Mutations in a minibinder against secretion activator protein

The target is secretion activator protein from Pseudomonadota, or possibly one domain of it: MKYPQAYLIAFERVIGHEGKYQNLYDDRGNWTTGTVGQGECKGTKFGISAMSYPHLNIEQLSIEQAKEVYYHDFWLKLGGDNLHKALMYQLFDASIHHGCWRAMRFLQRAVGTKDDGYYGKKTEAAVKAADHNDVLLKFLADRLDYMNDTKAWRKFSRGWSQRIAENLRLAATDN

The starting minibinder has 64 residues: MKKLTRKEVAEMGKELLLAHPEYFAKVYNSTPEDVKSFKEDDEEFYLDVFDRYNGPSKNYEFDL

Structure prediction before any mutation:
């Protein structure tokens, strides 16, 4: 399948965070049912779990199949090719960390729409009416504020702050 | 199929985090030791952990 260049660049930036194949028995994500001992223990590869994709052959999953999963279940759900490439990367990266629902709410707050977490015509219109550089800055600020308010910040703040700093540099490159 | 509560999803997220210390260390730009040692009651964070594994699917509903 042909993908937009913006997606290929985004995928290459994030794929290094995804894990190799593993099928540990006591890992509920490895089970097609999400329950240890029930269904099949098919494992997890490239951040794609049997729990989330119970019908995939996880162990034999190729990088190209992973690229297809991330395209349809993350990139397209976040607006895909309808938004500026710089913003799409930031949404995609945030969705790998927080899931698509919360990543979309960062965007919705940045542009002042209802923050229901679902990409729709209202969100799209508000983003397109705004200065995309302002949206990038507000998005990253909203993401940082959220992370700072978690208890997990106490443990992960160094790594999360480093990720935001790199994303600011990438936003300056991609804008 | 019965929809899960936020509390149930957060508990699943907590279990997934503890089961995948190497993976989440990479995702968080951190260490497996930091992941393994995280024991706080942090519902919003655990929802994020769960949502990473389920993508945009709706295995539960949030009251918005």

All structures and effects described here are computational predictions, and none has been confirmed by experiment.

The first variant carries F38E. In the starting design, which serves as the parent sequence, loop residue Phe38 rests against the target's Lys151 and Ala152. The mutation is computed to be strongly unfavorable and is dropped. No reliable bound structure emerges. A glutamate might seem to suit a nearby lysine, but this site probably calls for a nonpolar surface to cover the alanine and the hydrocarbon part of the lysine.

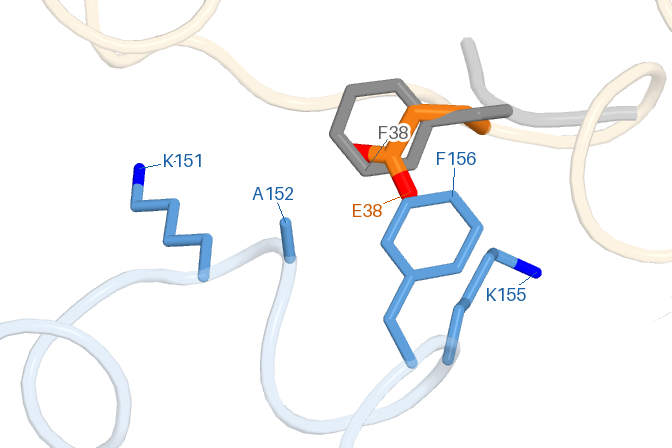
F38E, with the old side chain in gray, the new one in orange, and target residues Lys151, Ala152, Lys155 and Phe156 in blue. In every panel, a dashed line is a polar contact in that particular model; the discussion ignores those that don't recur across predictions.

D42L alters the same binder loop, where Asp42 touches the target's Lys151 and hydrogen bonds to the backbone of Lys151 and Ala152. This variant is predicted to bind far more weakly than the parent sequence, and its position on the target is uncertain. Leucine is similar in shape to aspartate, but its side chain cannot accept hydrogen bonds, which may leave the target's backbone without a partner.

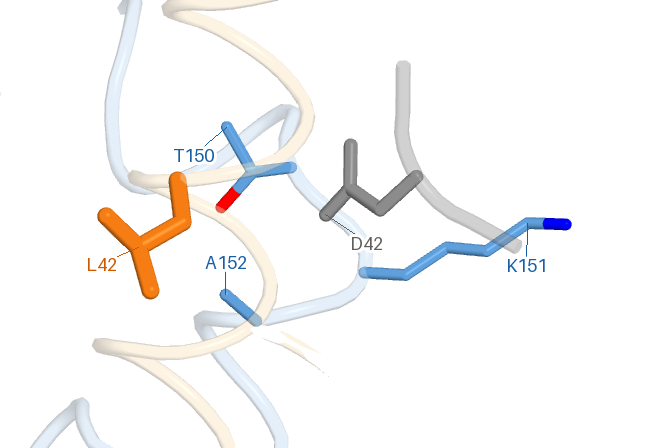
D42L, laid onto the parent pose beside target residues Thr150, Lys151 and Ala152.

In P56R, arginine replaces a binder loop proline that lies against the target's Asp73. The variant underperforms in silico by a wide margin. It has no dependable placement, so there is no evidence for a salt bridge to Asp73. The long side chain may not fit, or the loop may change shape without its proline.

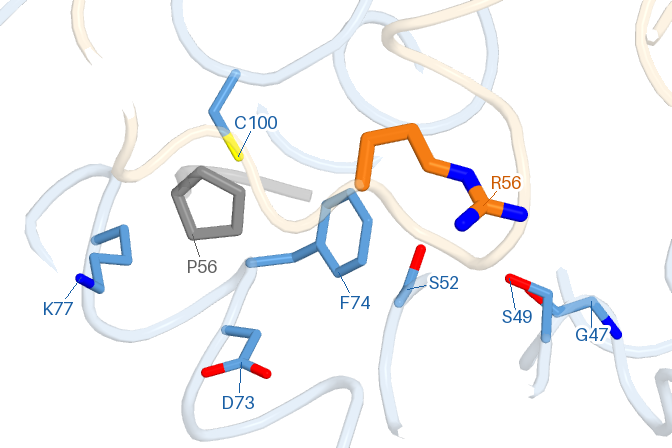
P56R, superimposed on the parent pose near target residues Ser52, Asp73, Phe74 and Lys77.

E40M removes the charge from binder loop residue Glu40, which contacts the target's Lys151 and forms a salt bridge with its Arg154. Predicted binding is much weaker, and the complex is poorly defined. Methionine keeps a long, flexible side chain but cannot pair with arginine as a carboxylate does, so the missing salt bridge is a plausible cause.

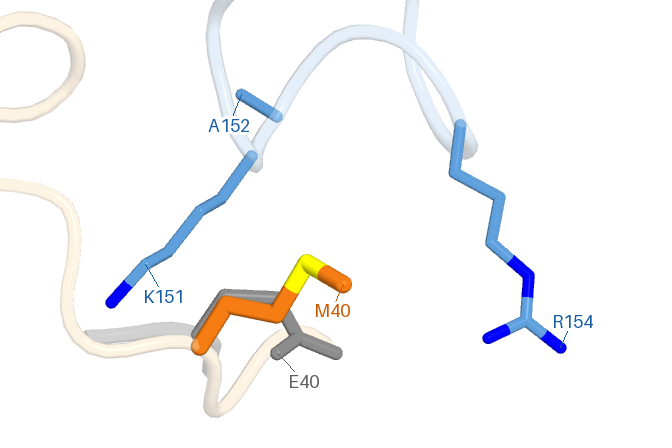
E40M, with target residues Lys151, Ala152 and Arg154.

Y28R falls in the binder's second helix, where Tyr28 nestles among the target's His97, Phe156 and Trp160. The mutation is computed to be unfavorable and is not kept. Arg28 still touches His97 and Trp160, and its backbone hydrogen bonds to the latter, but it loses Phe156. Elsewhere the binder gains some contacts, including Val27 with the target's Ile96, while its Tyr23 and Glu44 lose hydrogen bonds. The target's cluster of rings appears to prefer an aromatic partner.

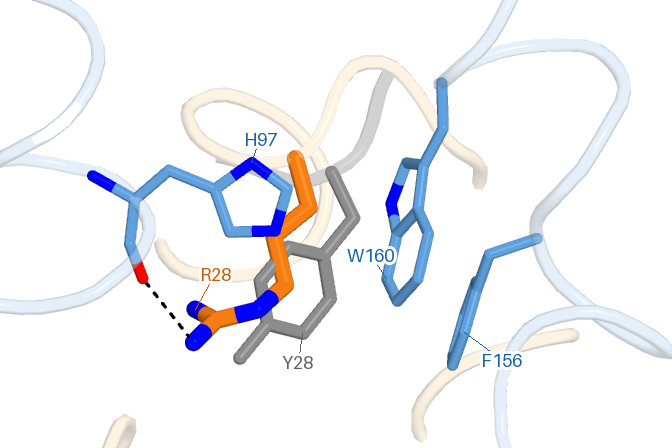
Y28R, with target residues His97, Phe156 and Trp160.

E44W places tryptophan in the binder's fourth helix. The original glutamate forms a salt bridge with the target's Arg102 and meets its Tyr146 through both packing and a backbone hydrogen bond. The variant underperforms severely in silico and cannot be placed with confidence. Either the lost charge or the added bulk could be responsible.

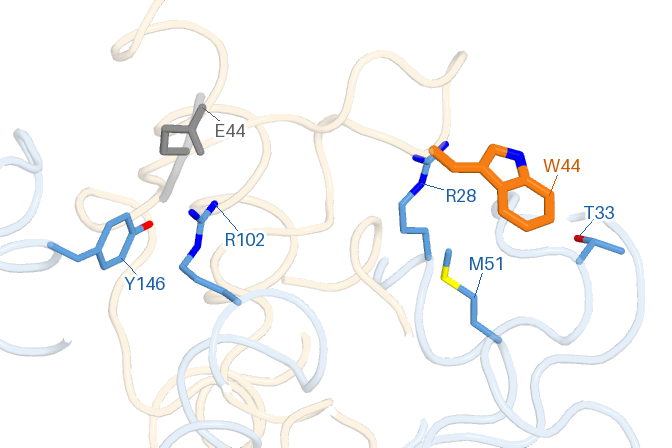
E44W, laid onto the parent pose with target residues Arg28, Met51, Arg102 and Tyr146.

P56Y returns to the binder proline beside the target's Asp73, this time with an aromatic replacement. It is computed to be highly unfavorable, so the starting design remains the parent sequence. The bound arrangement is again unresolved. Since neutral tyrosine and charged arginine fare alike, size or loop geometry is a likelier explanation than charge.

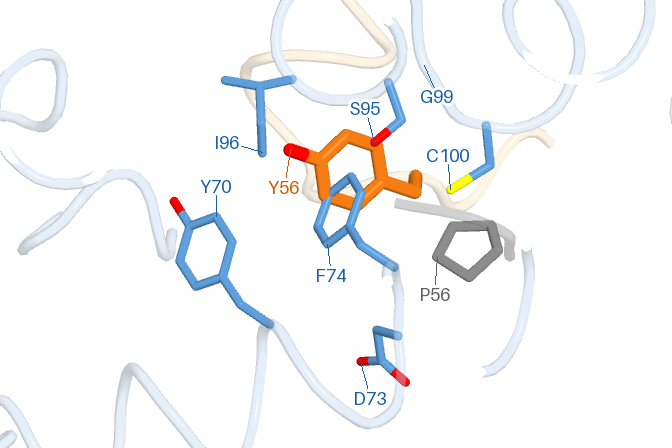
P56Y, superimposed on the parent pose near target residues Tyr70, Asp73, Phe74 and Ile96.

Y53F removes the hydroxyl from the binder's Tyr53, a residue of the fourth helix that leans on the target's Thr44. The variant is predicted to bind far more tightly and becomes the parent sequence. Phe53 lies against the target's Ser49, and its backbone hydrogen bonds to Ser52. Binder residues His20, Lys26 and Val27 gain contacts with the target's Thr44, Glu18 and His97, respectively, although binder residues Tyr23, Asp42 and Glu44 give up hydrogen bonds. Burying a hydroxyl without a partner is costly, and its removal may let the ring and the surrounding interface settle more comfortably.

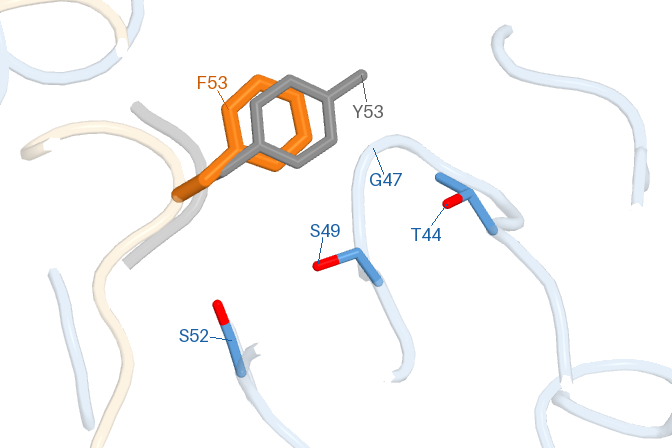
Y53F, with target residues Thr44, Gly47, Ser49 and Ser52.

H20L/E40R changes two binder loops together. His20 hydrogen bonds to the target's Asp27 and touches Thr44, while Glu40 lies against the target's Lys151. The pair is computed to be very unfavorable and is discarded. No trustworthy complex is obtained. Leucine cannot supply the hydrogen bond, and arginine brings positive charge to an already basic patch, but the two effects cannot be separated here.

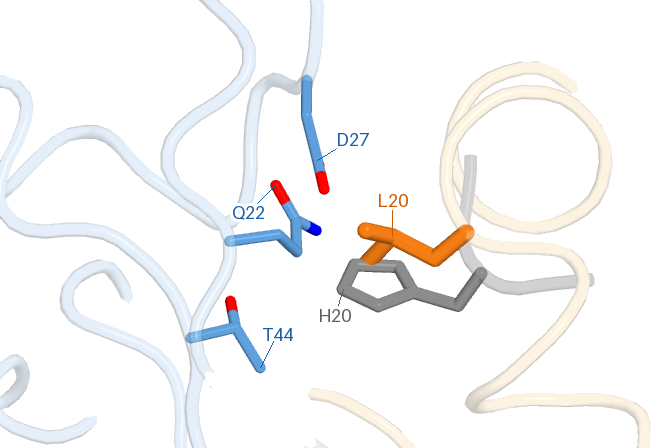
H20L from the double variant, laid onto the parent pose beside target residues Gln22, Asp27 and Thr44.

R52A shortens a side chain in the binder's fourth helix. In the current parent sequence, Arg52 touches the target's Phe74 and Ile96 and hydrogen bonds to Tyr70 and the Ile96 backbone. The variant outperforms its parent in silico and is carried forward. Ala52 only grazes the target, but the binder's Asn54 gains contact with target Met51 and a hydrogen bond to Ser52, and the binder's Pro56 reaches target Phe74. Perhaps the arginine's interactions do not repay the cost of confining a large, charged group in partly nonpolar surroundings.

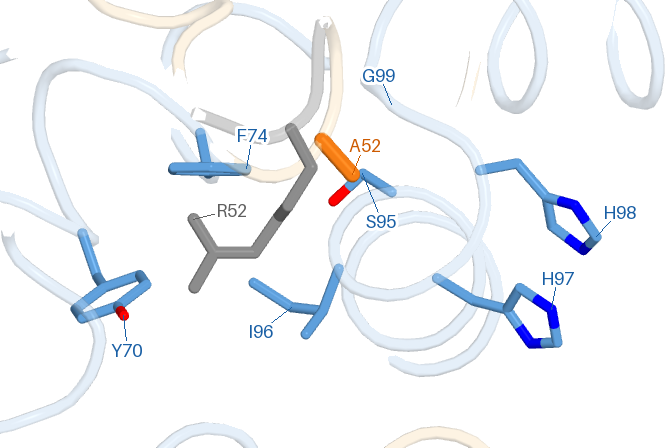
R52A, with target residues Tyr70, Phe74 and Ser95 through Gly99.

H20S puts a small polar residue in place of the binder histidine that hydrogen bonds to the target's Asp27 and rests against Asp27 and Thr44. Weaker binding is predicted, and the histidine stays. Ser20 loses those contacts and merely brushes the target's Gln22. Gains elsewhere, including a salt bridge from binder Glu11 to target Arg28, come with other losses. Serine can form hydrogen bonds, but it seems too short to stand in for the imidazole ring.

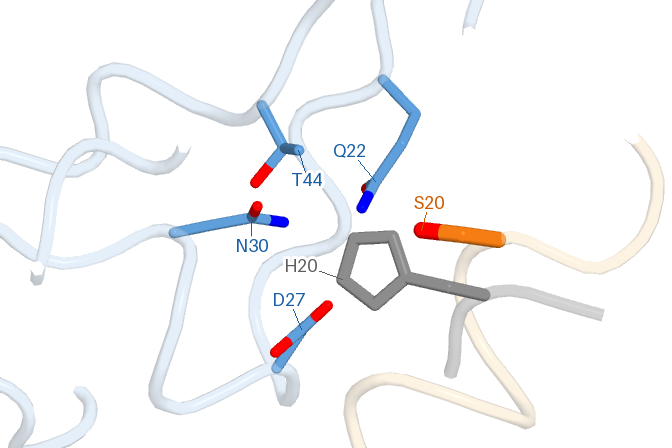
H20S, with target residues Gln22, Asp27, Asn30 and Thr44.

F62Y adds a hydroxyl to Phe62, which sits in the binder's terminal loop and has no persistent contact with the target. The mutation is computed to be neutral and is not adopted. Tyr62 also stays clear of the target, which probably explains the indifference, although some contacts from binder residues 53, 54 and 57 lapse.

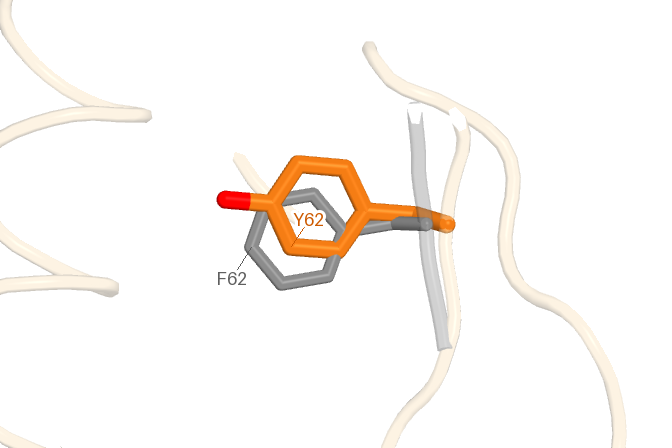
F62Y, with no target residue near enough to be drawn.

M12L exchanges one nonpolar residue for another in the binder's first helix, where Met12 lies along the target's Arg28. Predicted binding is essentially unchanged, and the parent sequence stands. Leu12 keeps that contact and also reaches the target's Met51, while the binder's Leu16 loses touch with Arg28. Either side chain appears able to cover this surface.

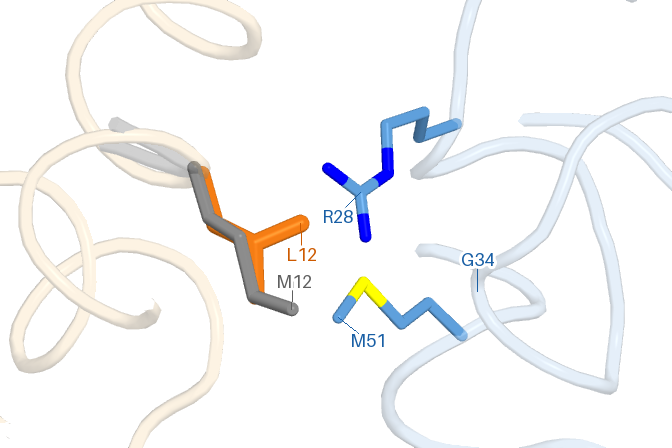
M12L, with target residues Arg28, Gly34 and Met51.

N54A/P56G trims the end of the binder's fourth helix and the loop beyond it. Asn54 touches the target's Met51 and hydrogen bonds to Ser52, while Pro56 sits against the target's Asp73 and Phe74. The combination is computed to be favorable and becomes the parent sequence. Both new residues make only glancing contact, and the backbone hydrogen bond of binder Phe53 is lost, but binder Tyr60 gains one to the backbone of target Met51. Smaller residues may let the loop lie differently along the target. That would fit the poor results of arginine and tyrosine at position 56, though neither mutation in this pair can be credited alone.

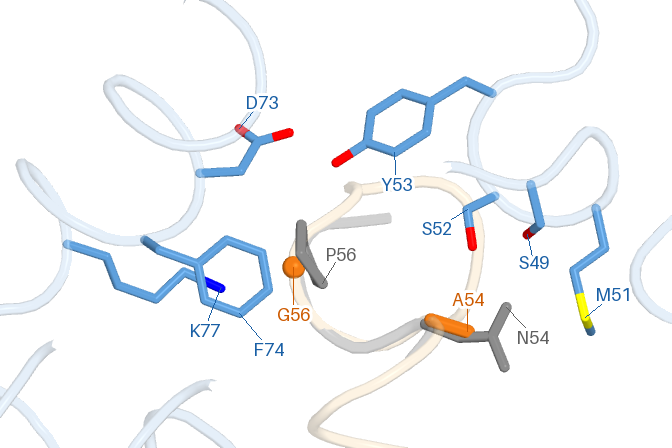
N54A/P56G, with target residues Met51, Ser52, Tyr53, Asp73 and Phe74.

N59W lies farther along that binder loop, where Asn59 hydrogen bonds to the backbone of the target's Met51 and touches Ser52 and Pro54. In silico, the variant underperforms the parent sequence and is set aside. Trp59 contacts only Met51, while the binder's Tyr60 loses its hold on that residue and its Leu64 leaves the target's Trp101. The large ring probably displaces the tail as well as removing a hydrogen bond.

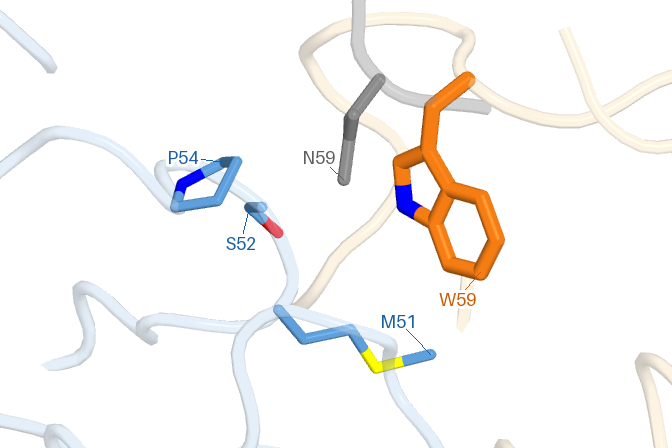
N59W, with target residues Met51, Ser52 and Pro54.

L64Y changes the binder's C-terminal residue, a leucine resting on the target's Trp101. The variant performs on a par with the parent sequence in silico, and leucine is retained. Tyr64 meets the same tryptophan and no other contacts change, suggesting that an aromatic ring offers no particular advantage here.

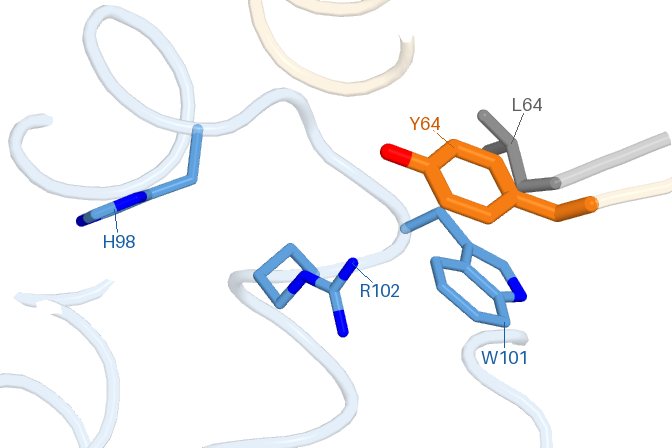
L64Y, with target residues His98, Trp101 and Arg102.

F45L replaces a ring in the binder's fourth helix that contacts the target's Ala152 and Trp160. The variant is predicted to bind about as tightly as the parent sequence and is not carried forward. Leu45 keeps both partners. Binder residues Asp42 and Asp51 gain hydrogen bonds to the target's backbone, while Glu40 and Phe50 lose packing contacts. Nonpolar character seems to matter more at this position than aromaticity.

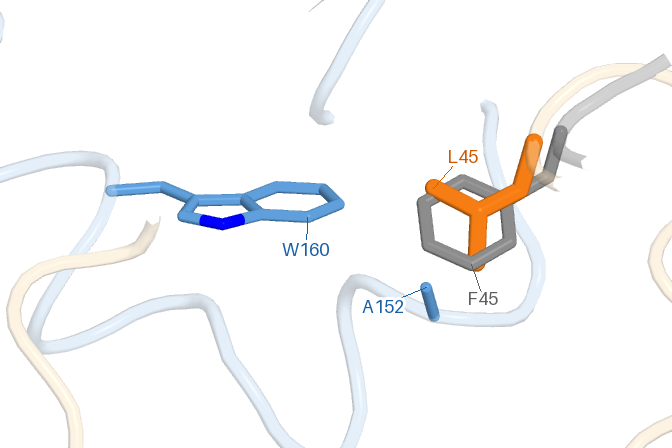
F45L, with target residues Ala152 and Trp160.

The best design of the series carries R52A/Y53F/N54A/P56G and is predicted to bind far more tightly than the starting design: MKKLTRKEVAEMGKELLLAHPEYFAKVYNSTPEDVKSFKEDDEEFYLDVFDAFAGGSKNYEFDL

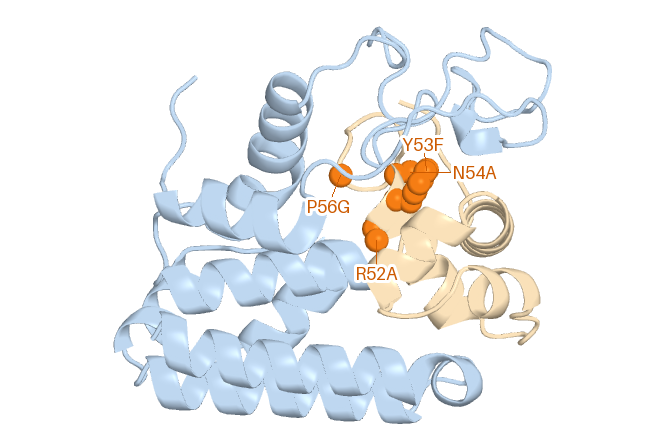
The whole final complex, with the target in pale blue, the binder in pale orange, and side chains that differ from the start as orange spheres.

The predictions favor a binder that covers the target's surface around Ala152, Phe156 and Trp160 with aromatic or nonpolar side chains: tyrosine at position 28, phenylalanine at 38, and phenylalanine or leucine at 45. Beside these, they favor glutamate at 40, facing the target's Lys151 and Arg154, and aspartate at 42 to engage its backbone. Binder His20 and Asn59 supply hydrogen bonds to the target's Asp27 and the backbone of its Met51, respectively. Around the end of the binder's fourth helix, the preference is for phenylalanine over tyrosine at 53, alanine over arginine at 52, and alanine and glycine together at 54 and 56. Positions 12, 62 and 64 tolerate the substitutions tried.

The predictions argue against charged residues at binder positions 28 and 38, nonpolar replacements for the acids at 40 and 42, serine at 20, and bulky side chains at 44, 56 and 59. A side chain with many contacts is not necessarily worth keeping, since every variant computed to be favorable in this series makes the binder's side chains smaller.